# Antibody contacts on a bacterial ArsR-type protein

The site on this bacterial HTH ArsR-type domain-containing protein mixes acidic and basic side chains with modest hydrophobic patches. An antibody has to cover those patches while replacing the hydrogen bonds that nearby polar groups make to water. All structures and binding outcomes here were predicted, not measured.

Target sequence: MNRVVTNIDDVATILKLLGDKTRLTMMALLDNKNCCVCELVEFFQMSQPAISQHLRKLKDAGLLNETKKAQWVFYSVNKEHEMYSLIQDILAHVPDQQEKLKELEEKGTRILCE

Starting antibody Fv: VH: QVQLQESGPGLVKPSETLSLTCTVSGGSISSSNNAWGWIRQPPGKGLEWIGSIYSSGYTLYNPSLKSRVTISVDTSKNQFSLKMNSMTAADTAVYYCARLGSTPTPGGPFWRPYGFAYWGQGTLVTVSS VL: QSALTQPPSVSGAPGQRVAISCTGSSADIRAYHAIHWYQQLPRTAPKLLIYGDENRLSGVPDRFSGSQSGTSASLVITGLQPEDEADYFCQSFDNSLGAKVFGTGTKVTVL

Backbone model:
Amino acid sequence: MNRVVTNIDDVATILKLLGDKTRLTMMALLDNKNCCVCELVEFFQMSQPAISQHLRKLKDAGLLNETKKAQWVFYSVNKEHEMYSLIQDILAHVPDQQEKLKELEEKGTRILCE
Amino acid sequence: QVQLQESGPGLVKPSETLSLTCTVSGGSISSSNNAWGWIRQPPGKGLEWIGSIYSSGYTLYNPSLKSRVTISVDTSKNQFSLKMNSMTAADTAVYYCARLGSTPTPGGPFWRPYGFAYWGQGTLVTVSS
Amino acid sequence: QSALTQPPSVSGAPGQRVAISCTGSSADIRAYHAIHWYQQLPRTAPKLLIYGDENRLSGVPDRFSGSQSGTSASLVITGLQPEDEADYFCQSFDNSLGAKVFGTGTKVTVL
């Protein structure tokens, strides 16, 4: 038995954050690949302010890492988060995002962030 | 005031299982925002992270060791443990237990871990026939 | 394989400045989280000095500082003192491996 006491309030907090379709899909994407904001704008077909608002909510809960490269910021899932095993369990039920990700790579959107 | 002390055998035969325990004092192992780890250092060489366990039960392992390593917590004894199967001479090292430092997240209620802020003294484990 | 590379050794006279680099094995720094720095005096456990690239822990002398630039991080010791002679390790998290990684280590020698 490796489990220590699980806090119900912490689990509820994660479920509230991931209960939004955009944030749930965003976590599924960022768990496999880092992305800059312009890639997320293209992926979701949403305005940059809307994407940034979702990123802020995830970041403020410690779910994202920011990595700076030159003038660009890249986001990825924080796999050192204490609740990451729950996040993995949730994301195991989310459809694979690889087809849409391939479309972005073919368009060369990452070049705009590099 | 948190203190950590490793305990276990200093000598292990090849192919056998290493079992180490870290006793935590000056704090509760089950407190939120706590994470614990095992790190080893072969004599005269660098540091290698073995794995970490969070108070939530989340456990991370070094991929190169994952197939033979288990980390567990015993809250009743305020201890966490390392088991490593199939020991070889290459596993001879000083083994450290440690606690991660952490800072609160801006939006709460979570914490963001950083480096290993508290370390045990280390215990030499020799693998020899 | 992903690794954090440090120079094997650096040296300086007392009062001088030394710098220790910590560089990812690939040019893609997006594979690493923030860098932490440890000092290991002979026959002792490592001691955390700097976390999150540049945040000095309480009690660490201000002659120790950390910085991050591009694909590397640095630990700088100004006003080098004899007690600074030790091994120094960087450490980060490799997001692609899902693993904590220590650097190769640097021996600082005070001449």

Numbering runs sequentially along each chain. Antibody residues are marked heavy or light, and all others belong to the target. Each mutant was made from, and compared with, the working design, meaning the best so far.

## Heavy CDR3 and light CDR1

The first mutant was heavy G107L + light A34S. The glycine had made a backbone hydrogen bond with Asp60, while the alanine had no steady contact. The pair was predicted to bind better and became the working design. Heavy Leu107 kept the bond and packed against Asp60 and Ala61, and light Arg30 gained a salt bridge to Glu39. Added packing was the likelier cause, since light Ser34 made no steady contact, but neither mutation was tested alone.

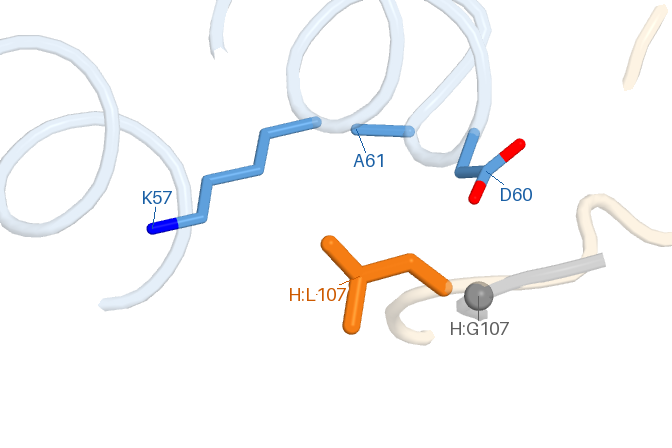
Heavy G107L near Asp60 and Ala61, with the old side chain gray, the new one orange and target residues blue. Dashes in these pictures mark polar contacts in a single prediction; a bond that most other predictions lack is treated as absent in the text.

Light H33E replaced a histidine that hydrogen-bonded to Asn65 and lay against it. The mutant ranked about the same and was set aside. Glutamate kept those contacts and added a bond to Ser76, perhaps only repaying the cost of desolvating its charge.

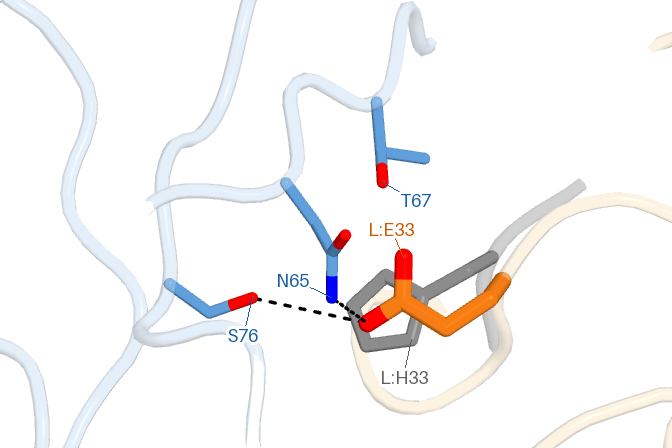
Light H33E beside Asn65, Thr67 and Ser76.

## Around Glu80 and Asp60

In heavy Y54N + Y58W + P106N + light I29Q, the tyrosines had bonded to the backbones of Glu80 and Lys79, respectively, and together covered Val4, Glu82, Tyr84 and Ser85. The proline had touched Asp60, and the isoleucine Lys69. This combination ranked far worse. Heavy Asn54 and light Gln29 only grazed the target, and heavy Trp58 packed without the Lys79 bond. Losing both tyrosine bonds probably outweighed the new bonds from heavy Asn106 to Asp60.

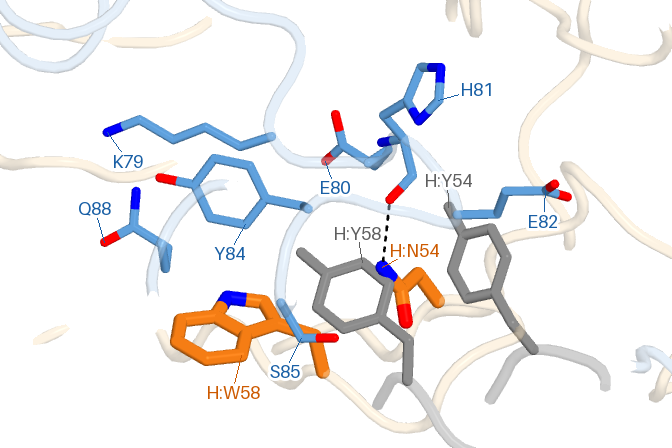
Heavy Y54N + Y58W along Lys79 to Glu82, Tyr84 and Ser85.

Light K100R exchanged a lysine that formed a salt bridge with Glu80. It was predicted to improve binding and was carried forward. The bridge persisted and heavy Leu60 now met Glu80, although the Glu39 bridge and the light His33 bond to Asn65 disappeared. Arginine's broad guanidinium group may have fitted the carboxylate better.

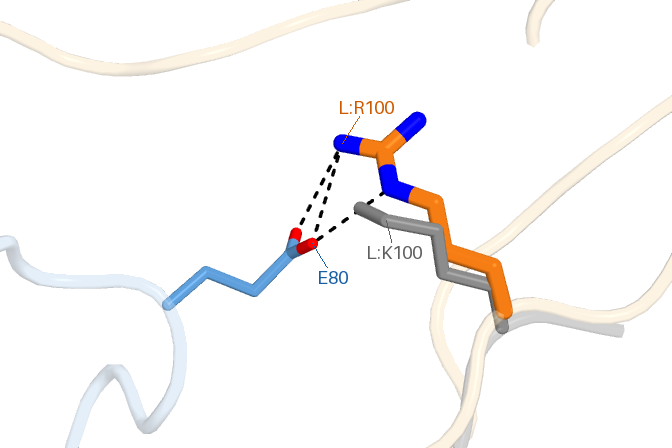
Light K100R opposite Glu80.

Heavy P106G + light H33E altered residues resting against Asp60 and Asn65, respectively. The mutant was predicted to bind worse. Light Glu33 bonded to Ser76 and Lys69, but heavy Gly106 scarcely reached Asp60, and heavy Leu107 lost its hold there. Because light H33E had been neutral earlier, a loop loosened by glycine was the likely explanation.

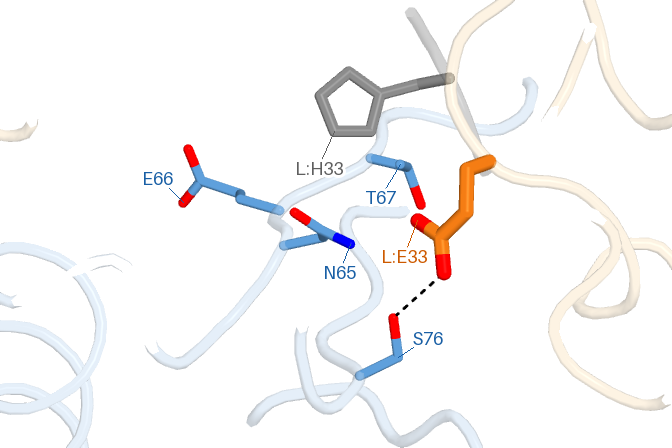
Light H33E with Asn65, Glu66, Thr67 and Ser76.

Heavy Y58I + L60G replaced the tyrosine spanning Val4, Lys79, Tyr84 and Ser85, and the leucine against Glu80. It ranked far worse. Isoleucine settled on Glu82 and Met83 without the Lys79 bond, and glycine made no lasting contact. Either loss could have been responsible.

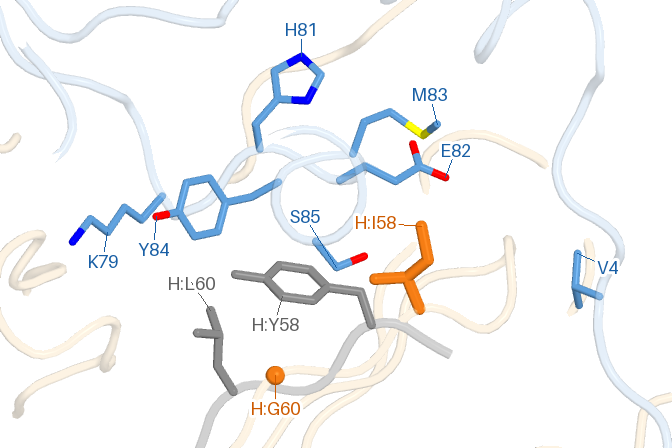
Heavy Y58I + L60G near Lys79 and His81 to Ser85.

Heavy S56Y + light F93D changed a serine whose backbone paired with Val5 and a phenylalanine lying across Lys79 and Glu80. The mutant ranked far worse and could not be placed reliably on the target. Contacts therefore offered no explanation, though crowding by tyrosine or repulsion between aspartate and Glu80 was plausible.

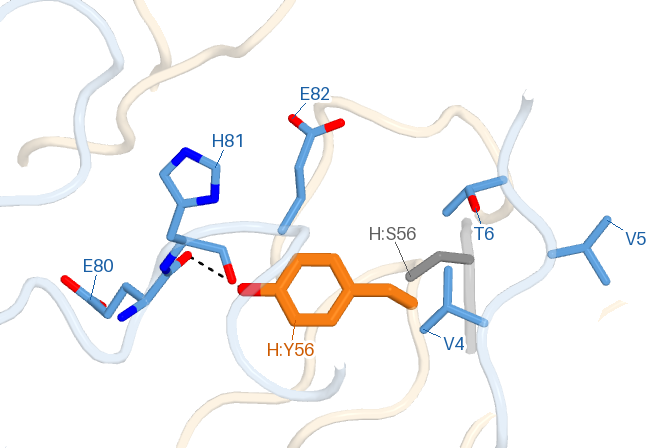
Heavy S56Y with Val4 to Thr6 and Glu80 to Glu82.

## The amino-terminal region and neighboring patches

Heavy S32R + G57D + light I29V + H33E came next. The serine had only brushed Glu82, the glycine Asn2 and Val4, and the isoleucine Thr67, while the histidine lay against Asn65. The mutant ranked better, and all four mutations entered the working design. In a shifted pose, heavy Arg32 formed salt bridges with Asp10 and Glu82, and heavy Asp57 with Arg3. Light Glu33 bonded to Asn65 and Ser76, while light Val29 stayed marginal. The new charge pairs probably helped, but their contribution was not isolated.

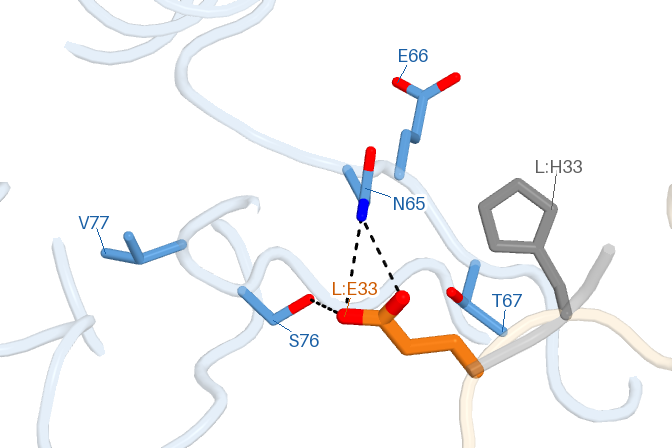
Light H33E among Asn65, Thr67, Ser76 and Val77.

Heavy L60M + F110N changed a leucine by then only skimming Lys79 and Glu80, and a phenylalanine nestled among Asp10, Ile14, His81, Glu82 and Met83. The pair was predicted to impair binding. Methionine remained peripheral and asparagine held no steady contact, which pointed to the missing ring as the cause.

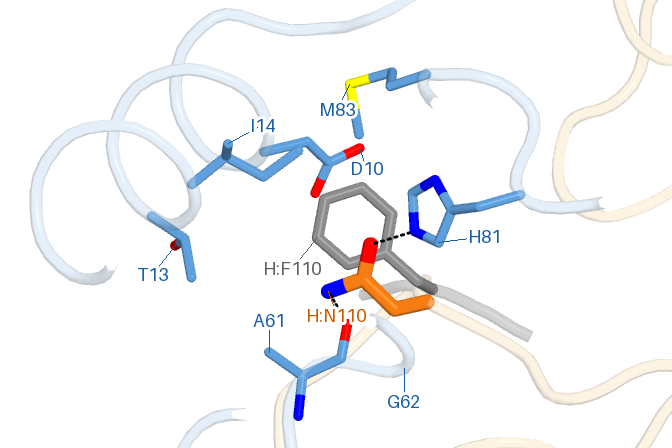
Heavy F110N facing Asp10, Ile14, His81 and Met83.

Heavy T105I replaced a threonine touching Ala61. Predicted binding was essentially unchanged, so threonine stayed. Isoleucine spread across Asp60, Ala61 and Gly62, but heavy Pro106 left Asp60, suggesting an even trade.

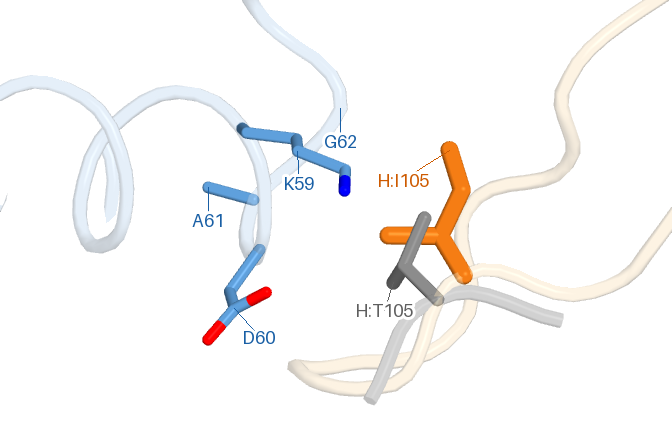
Heavy T105I beside Lys59 to Gly62.

Heavy F110Y added a hydroxyl to the ring in the patch around Ile14 and Met83. It ranked level with the working design and was not kept. Tyrosine preserved the packing and bonded to the Asp10 backbone, so the ring seemed to matter more than the extra bond.

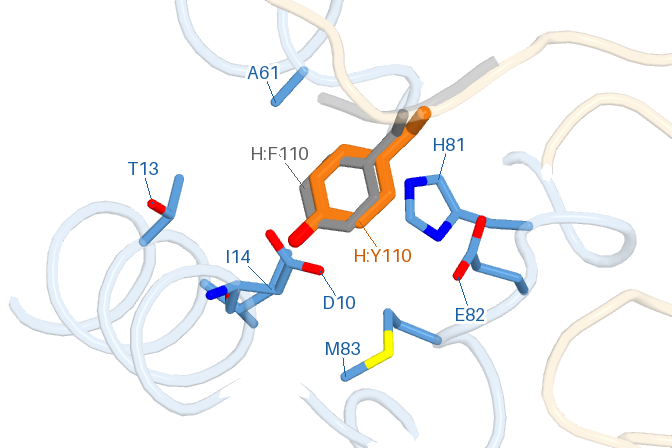
Heavy F110Y with Asp10, Ile14 and His81 to Met83.

## Across the heavy loops and light CDR3

Heavy R32S + Y58D + L100F + P106G replaced the arginine bridging Asp10 and Glu82, the tyrosine on Lys79 and Tyr84, a leucine grazing Glu80 and the proline on Asp60. The result ranked far worse, with no dependable binding geometry. Removing several contacts at once was a plausible cause, but the blame could not be divided.

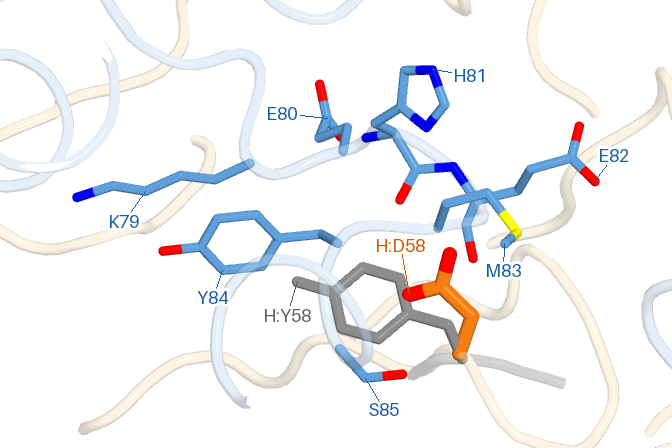
Heavy Y58D, overlaid on the working design's pose, near Lys79 to Ser85.

In heavy I53D + T105H, the isoleucine had hardly reached Arg3 and the threonine had rested on Ala61. Predicted binding was worse. Heavy Asp53 formed a salt bridge with Arg3 as heavy Asp57 lost its own, histidine lay against Gly62, and heavy Arg112 lost its bond to Lys59. The aspartates may have competed for one partner.

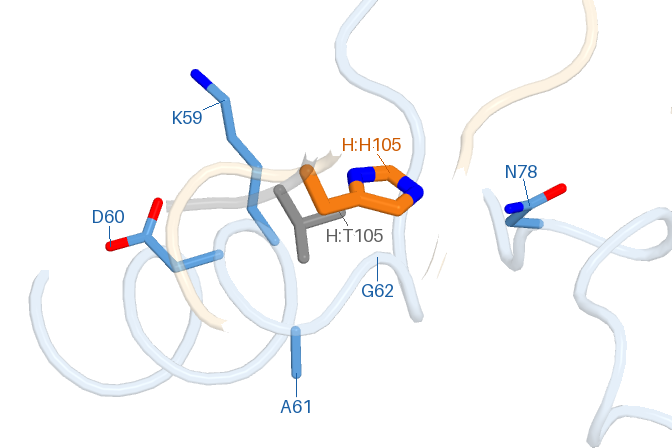
Heavy T105H near Lys59 to Gly62 and Asn78.

Heavy R32N + S55A + L107G + light N95R changed the arginine paired with Asp10 and Glu82, a serine bonded to Arg3 and Glu82, the leucine on Asp60, and an asparagine bonded to Val77 and Lys79. The mutant was predicted to bind far worse. Those salt bridges and hydrogen bonds vanished, glycine kept only the backbone bond to Asp60, and light Arg95 brought positive charge close to Lys79. The penalties probably accumulated.

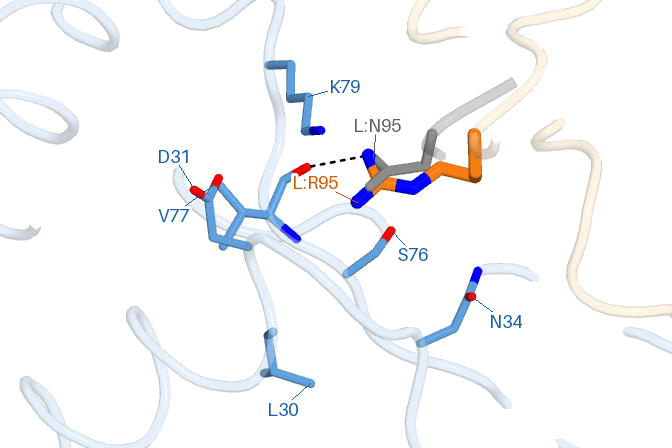
Light N95R beside Ser76, Val77 and Lys79.

## The whole interface

The best design carried heavy S32R + G57D + G107L and light I29V + H33E + A34S + K100R. It ranked far better than the start, and its interface was confidently predicted.

Final sequence: VH: QVQLQESGPGLVKPSETLSLTCTVSGGSISSRNNAWGWIRQPPGKGLEWIGSIYSSDYTLYNPSLKSRVTISVDTSKNQFSLKMNSMTAADTAVYYCARLGSTPTPLGPFWRPYGFAYWGQGTLVTVSS VL: QSALTQPPSVSGAPGQRVAISCTGSSADVRAYESIHWYQQLPRTAPKLLIYGDENRLSGVPDRFSGSQSGTSASLVITGLQPEDEADYFCQSFDNSLGARVFGTGTKVTVL

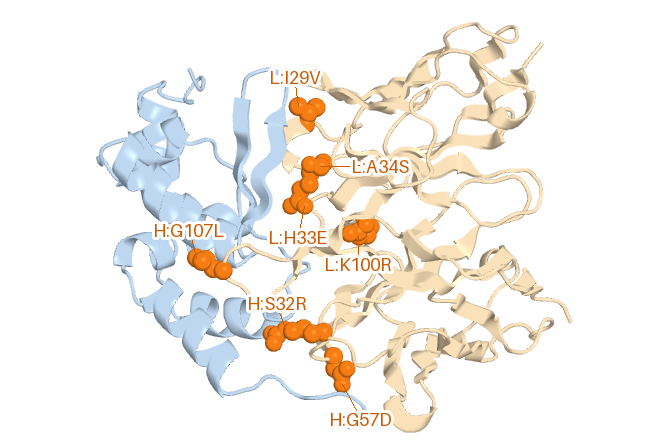
The final complex, with the target pale blue, the antibody pale orange and side chains that differ from the start as orange spheres.

The predictions favored complementary charges: light Arg100 at Glu80, heavy Arg32 at Asp10 and Glu82, and heavy Asp57 at Arg3. They also favored aromatic cover from Lys79 to Tyr84, supplied by heavy Tyr54, heavy Tyr58, light Phe93 and either phenylalanine or tyrosine at heavy 110. Heavy Pro106 and heavy Leu107 suited Asp60, while heavy Arg112 and light Asn95 provided hydrogen bonds to the target's backbone.

Mutants ranked worse when they stripped those rings, put glycine at heavy 106, added a second acid beside Arg3, or placed like charges near Lys79 or Glu80. These cautions all came from combined mutations, and only light K100R was shown to improve the prediction on its own.